The target was a fascin domain-containing protein from Xylariales.

Target sequence: MDNPWENEDNASIASPDTAAVYTPIHTTEQHVPSRDDPSGARDSVGSAPVPGGTYMIRHQASGNMLSLEQGQLKLRSSPQSGNHWNCIQNHGYFGFIETVSGNFLGRDGNYGFRAEARLHLLREWFIVTRAGDEGYHLQSPHWFSLRWVGIGEDGQTLIDVASIDHAALWKFVEL

Starting nanobody, numbered sequentially along the chain: DVQLVESGGGLVQPGGSLRLSCAASESILSLFVMAWYRQGPGEQRELVAVILPEGDTKYADSVKGRFTISRDNAKNMVYLLMSNLRPEDTAVYYCNRLFLGPWGQGTQVTVSS

In silico complex, binder last:
Amino acid sequence: MDNPWENEDNASIASPDTAAVYTPIHTTEQHVPSRDDPSGARDSVGSAPVPGGTYMIRHQASGNMLSLEQGQLKLRSSPQSGNHWNCIQNHGYFGFIETVSGNFLGRDGNYGFRAEARLHLLREWFIVTRAGDEGYHLQSPHWFSLRWVGIGEDGQTLIDVASIDHAALWKFVEL
Amino acid sequence: DVQLVESGGGLVQPGGSLRLSCAASESILSLFVMAWYRQGPGEQRELVAVILPEGDTKYADSVKGRFTISRDNAKNMVYLLMSNLRPEDTAVYYCNRLFLGPWGQGTQVTVSS
């Protein structure tokens, strides 16, 4: 019977892109917003989330918001609830807590994401990386690789992808 | 920013052992998930070992059973004990917080007869 901790690594070891991700996570990464941000181009993509803040998490290509509705995590164009996320940071890793449920955004262990965890552990760690003027990537660490949050073929679900080419772009909309 | 300095590398024969050390400029290593990486000639940097703040460890399959990561929080140090070294272990070894930067200069390990 597999240990859940040991199974978290199984999905990541087959990807040829895993070695390349270690280098990009270092850079300009965690932009701290300022009221008087001098870059007009950067204002068009918004600021990186700040620990302690609350945000809507918008998928840039669709304009839809990440929402937790009846325990189901999906992108919604007009969410009525479940679309507000508290930002925290532990050990250098971001976490996002849906405000009504108190659940952490995290990996579900089957190449997808859920919001069911009550603790900020490896599956609920995120690295937020600026993608030029296009928004932000969310990266999800595995023990031996770093993967991205992408969007499934239905355009509504989050998936765990091995290549930046399939990574979604996000904006953090401050409440 | 935490600055990390790797040391303990050198030239060693196949089957030999080395212990690498990672010292922090400030005593905050106990707060982080720490890792050893390596980068061989012409290769991309790869993760070889991870140690959590609570002491749990994980290893890449290529080094499991031969390498041991450990930490000494009182001395603000992280170690990599490498045993039964092979030529393919030849690389520059780096210590860092898992998936976070910046990178130090690393320490060279060369396994050669």

All structures and effects on binding described here came from computation rather than experiment.

## Candidate 1: L31N and L98I

Binder Leu31 (CDR1) made a backbone hydrogen bond to target His91, while Leu98 (CDR3) made one to target Tyr93 and packed against Trp143. Replacing both was predicted to weaken binding. In a shifted pose, Asn31 touched His91 without the bond, and Ile98 kept its bond but left Trp143. Either loss may have mattered.

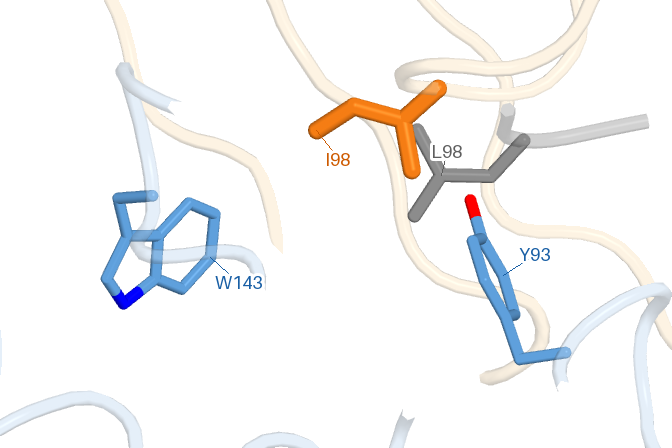
L98I near target Tyr93 and Trp143, with the old side chain gray, the new one orange and target residues blue. The close-ups each come from a single predicted structure, whose polar contacts are dashed; a bond that most other predictions lack is treated as absent in the text.

## Candidate 2: L31G and F99I

Alongside Leu31 and its bond to target His91, this candidate changed binder Phe99 (CDR3), which lay against target Pro141, Trp143, Ser145 and Leu146. Predicted binding was greatly diminished, and no reliable pose emerged. Glycine can loosen a loop, and isoleucine lacks a broad ring, so both were suspects.

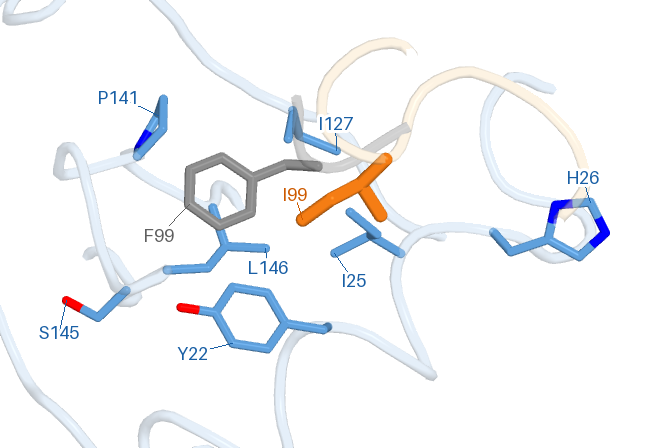
F99I overlaid on the parent's pose, near target Pro141, Ser145 and Leu146.

## Candidate 3: D56N and L98Q

Binder Asp56 (CDR2) had no consistent target contact, whereas Leu98 engaged target Tyr93 and Trp143. The pair was predicted to impair binding severely. The complex could not be modelled with confidence, though polar glutamine plausibly suited those aromatic neighbours poorly.

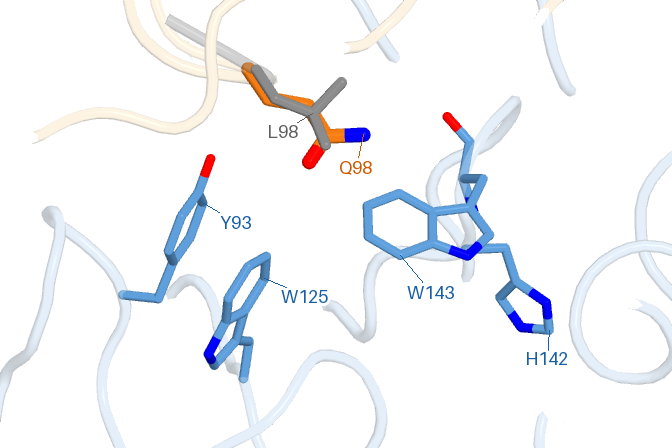
L98Q overlaid on the parent's pose, near target Tyr93 and Trp143.

## Candidate 4: L52F and F99L

Binder Leu52 (CDR2) and Phe99 both touched target Trp143, with Phe99 also covering Pro141, Ser145 and Leu146. These replacements were predicted to weaken binding sharply. With no dependable pose, crowding at 52 and loss of the ring at 99 both remained possible causes.

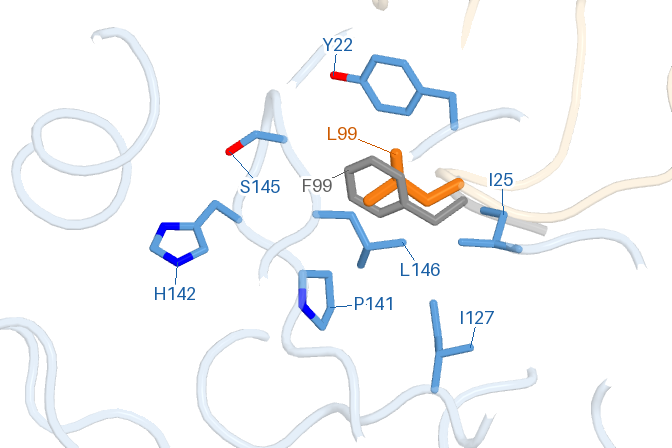
F99L overlaid on the parent's pose, near target Pro141, Ser145 and Leu146.

## Candidate 5: L31F and Y59Q

Binder Leu31 was hydrogen-bonded to target His91, and Tyr59 (CDR2) only grazed target Phe144. The candidate was predicted to improve binding and became the parent. Phe31 packed against His91, perhaps benefiting from ring-to-ring contact, while Gln59 stayed peripheral. As the pose moved, binder Phe99 gained target Phe144 and binder Leu98 lost Trp143.

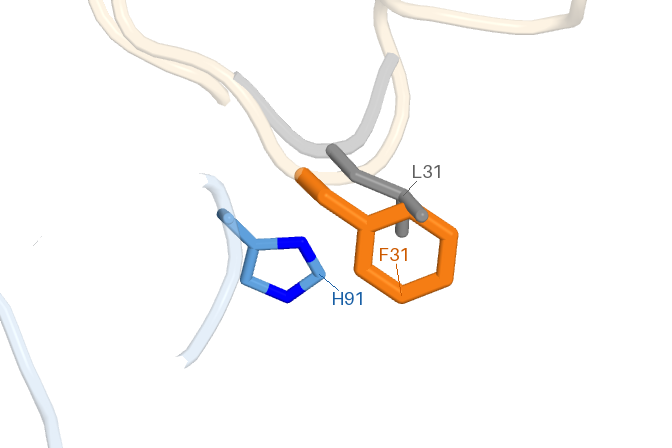
L31F beside target His91, with the two binders overlaid.

## Candidate 6: F99Y and L100W

In CDR3, binder Phe99 contacted target Pro141, Phe144, Ser145 and Leu146, and Leu100 rested on target Gly92 and Tyr93. Enlarging both was predicted to diminish binding greatly. Tyr99 reached target Tyr22 and Ile127 and hydrogen-bonded to the backbone of His142, Trp143 and Ser145, but lost Phe144. Trp100 exchanged Tyr93 for target Pro24. The new bonds may not have repaid the burial of a hydroxyl or the shift in pose.

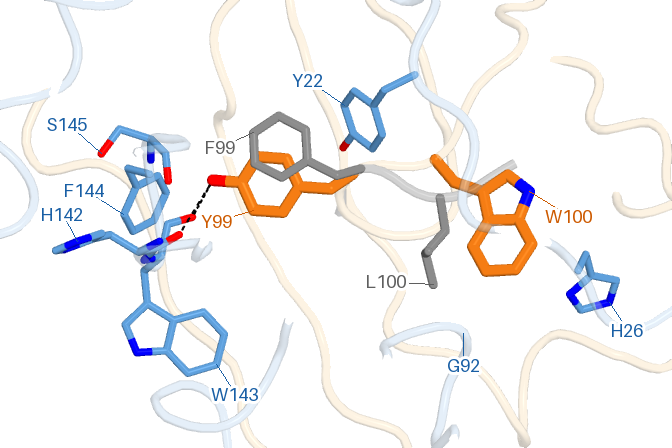
F99Y and L100W near target Tyr22, Gly92 and the His142–Ser145 stretch.

## Candidate 7: V33I and R97P

Binder Val33 (CDR1) packed against target Trp125, and Arg97 (CDR3) lightly brushed target His91, Gly92 and Tyr93. Binding was predicted to suffer badly. The pose changed, with Ile33 adding target Trp5 and Leu122 and Pro97 grazing only Tyr93. Proline may have distorted the base of CDR3, although its effect was not isolated.

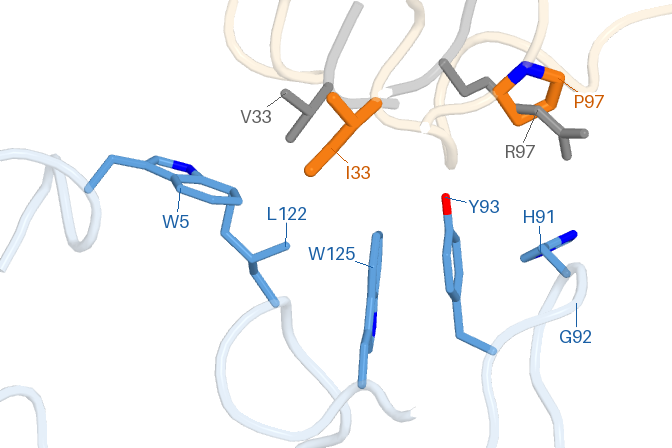
V33I and R97P near target Trp5, His91, Tyr93, Leu122 and Trp125.

## Candidate 8: L52Y and D56E

In this parent, binder Leu52 touched target Trp5 and Trp143, and Asp56 hydrogen-bonded to target Asn3. The replacements were predicted to impair binding heavily. Both positions kept their partners and Glu56 added Trp143, but binder Val50 lost Trp143 as the pose shifted. The larger side chains possibly crowded this tryptophan.

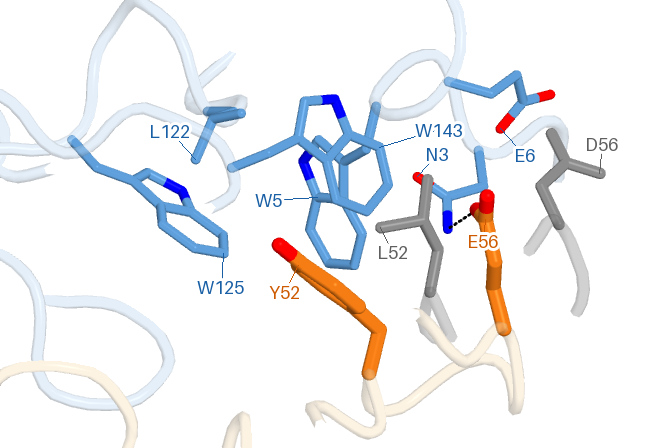
L52Y and D56E near target Asn3, Trp5 and Trp143.

## Candidate 9: F31L

This replacement restored leucine where binder Phe31 packed against target His91. It was predicted to diminish binding, even though Leu31 both touched His91 and regained the backbone hydrogen bond in a shifted pose. Because Gln59 remained, the comparison isolated a preference for phenylalanine at 31, probably for its flat ring.

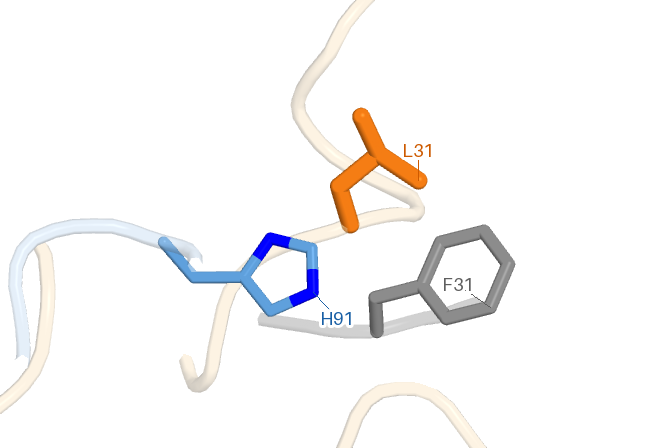
F31L beside target His91.

## Candidate 10: L100I

Binder Leu100 lay against target Gly92 and Tyr93. Isoleucine was predicted to leave binding essentially unchanged, and the parent was retained. Ile100 kept both contacts, suggesting that a similarly sized aliphatic group sufficed. A change in pose also brought binder Asp56 near the like-charged target Glu6.

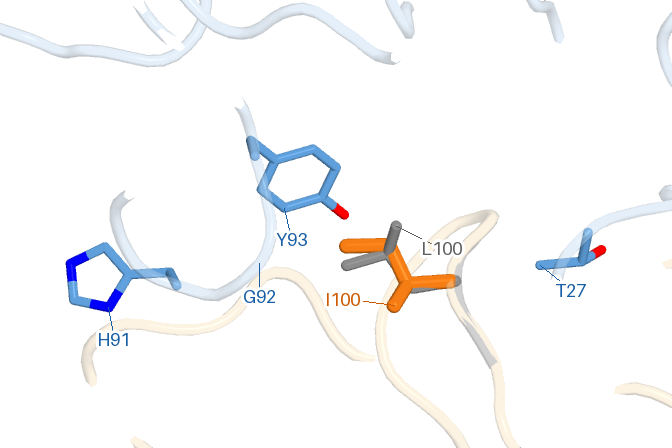
L100I near target Gly92 and Tyr93, with the two binders overlaid.

## Candidate 11: V50F and L100Y

Binder Val50 (CDR2) contacted target Trp143 and Phe144, while Leu100 contacted target Gly92 and Tyr93. Introducing two rings was predicted to weaken binding markedly. Tyr100 stayed on Tyr93 and hydrogen-bonded to the Gly92 backbone, but Phe50 lost Trp143. Binder Leu52 also left Trp143, and Phe31 left target His91. The added bulk seemed to displace the binder from established contacts.

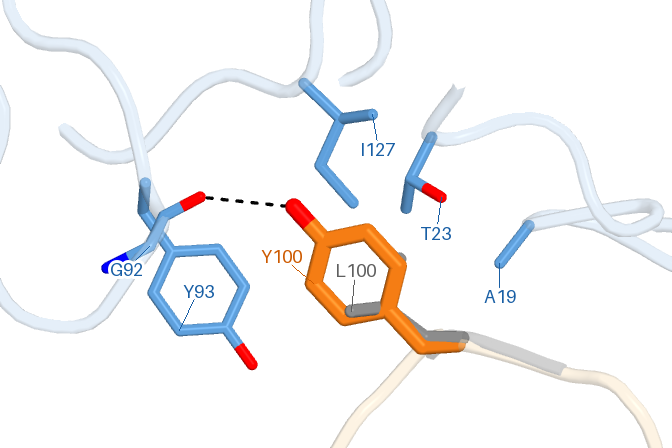
L100Y near target Gly92 and Tyr93, with the two binders overlaid.

## Candidate 12: L29I and L52P

Binder Leu29 (CDR1) had no lasting target contact, and Leu52 packed against target Trp5 and Trp143. This pair was predicted to boost binding and was carried forward. Ile29 remained out of contact, while Pro52 kept both tryptophans. In the adjusted pose, binder Val33 and Leu98 gained Trp143, and binder Pro53 gained Trp5. A compact, rigid proline may have let its neighbours approach, though Ile29 could have helped indirectly.

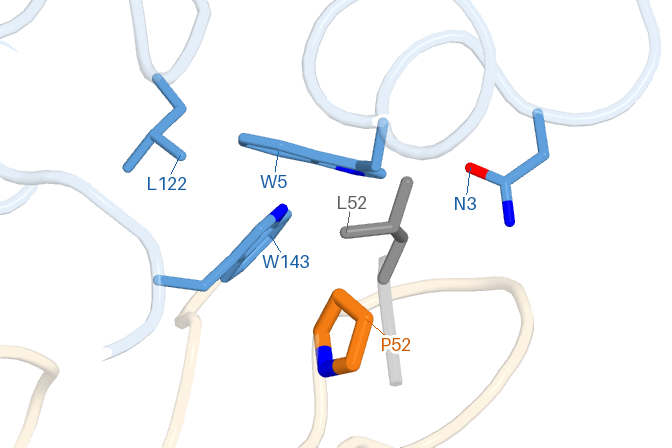
L52P near target Trp5 and Trp143.

## Candidate 13: F32T

Binder Phe32 (CDR1) packed against target His91. Threonine was predicted to strengthen binding, giving a new parent. Thr32 still touched His91, and binder Leu98 lost target Trp143. These contacts did not explain the gain, but a ring was evidently unnecessary at 32.

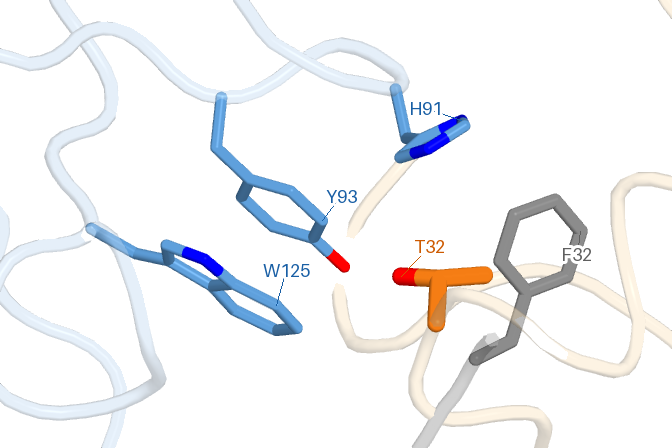
F32T near target His91, Tyr93 and Trp125.

## Candidate 14: D56S and F99V

Binder Asp56 made a backbone hydrogen bond with target Glu6 despite their like charges, and Phe99 covered target Pro141, Phe144, Ser145 and Leu146. The candidate was predicted to impair binding drastically and yielded no trustworthy pose. Valine was probably too small for that patch, although Ser56 could also have contributed.

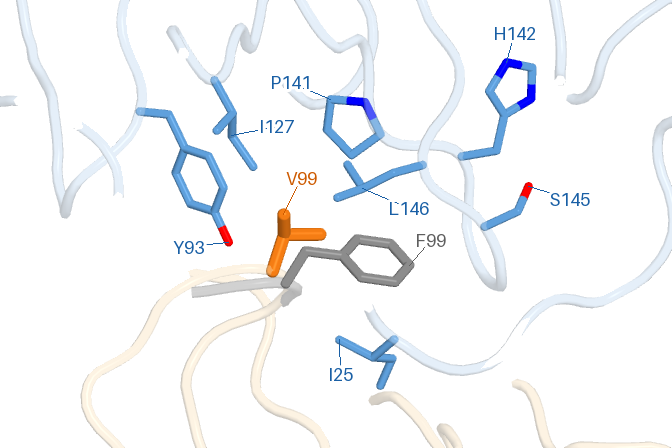
F99V overlaid on the parent's pose, near target Pro141, Ser145 and Leu146.

## Candidate 15: E54Y and L100A

Binder Glu54 (CDR2) scarcely reached target Trp5, while Leu100 packed against target Gly92, Tyr93 and Ile127. Together the replacements were predicted to diminish binding substantially. Tyr54 packed against Trp5 and made a backbone hydrogen bond to target Asn3, but Ala100 merely skimmed Tyr93. Lost hydrophobic contact at 100 likely outweighed those gains.

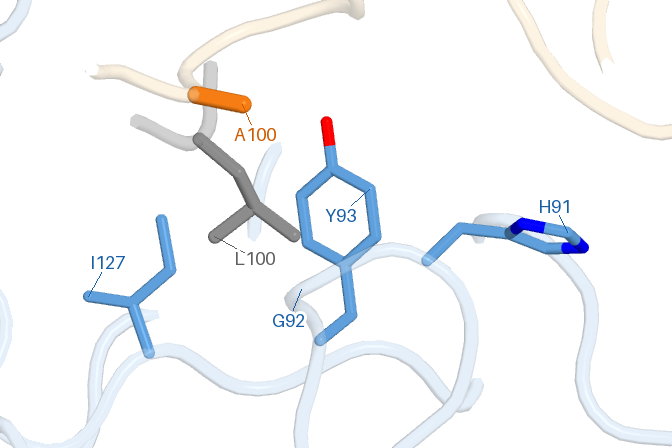
L100A near target Gly92, Tyr93 and Ile127.

## Resulting design

Candidate 13 was the best overall, carrying L29I, L31F, F32T, L52P and Y59Q. It had a confidently modelled interface and was predicted to bind far more strongly than the starting nanobody.

Final sequence: DVQLVESGGGLVQPGGSLRLSCAASESIISFTVMAWYRQGPGEQRELVAVIPPEGDTKQADSVKGRFTISRDNAKNMVYLLMSNLRPEDTAVYYCNRLFLGPWGQGTQVTVSS

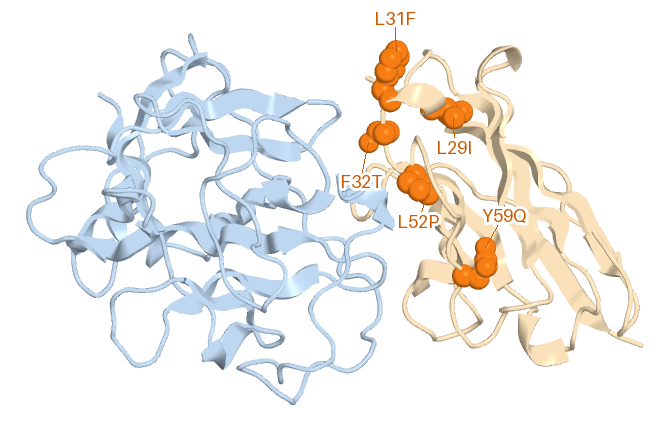
The final complex, with the target pale blue, the binder pale orange and side chains that differ from the start as orange spheres.

## What the predictions favored

The predictions favored close, largely hydrophobic packing against the target's aromatic residues. At target His91, they preferred phenylalanine at binder position 31 and the smaller threonine at 32. Around target Trp5, Trp125, Trp143 and Phe144, the best design used compact binder residues: Val33, Val50, Pro52 and Pro53. Binder Leu47 and Lys58 also covered Phe144, and Lys58 formed a salt bridge with target Glu6.

In CDR3, the favored arrangement kept Leu98 backbone-bonded to target Tyr93, Phe99 against target Pro141, Phe144, Ser145 and Leu146, and leucine or isoleucine at 100 against target Gly92 and Tyr93.

The changes to avoid appeared to be replacing binder Phe99 or Leu98, placing rings at 50, 52 or 100, shrinking 100 to alanine, and putting proline at 97. Each was tried only alongside another replacement, so individual blame remained uncertain. Extra contacts or hydrogen bonds did not by themselves improve predicted binding.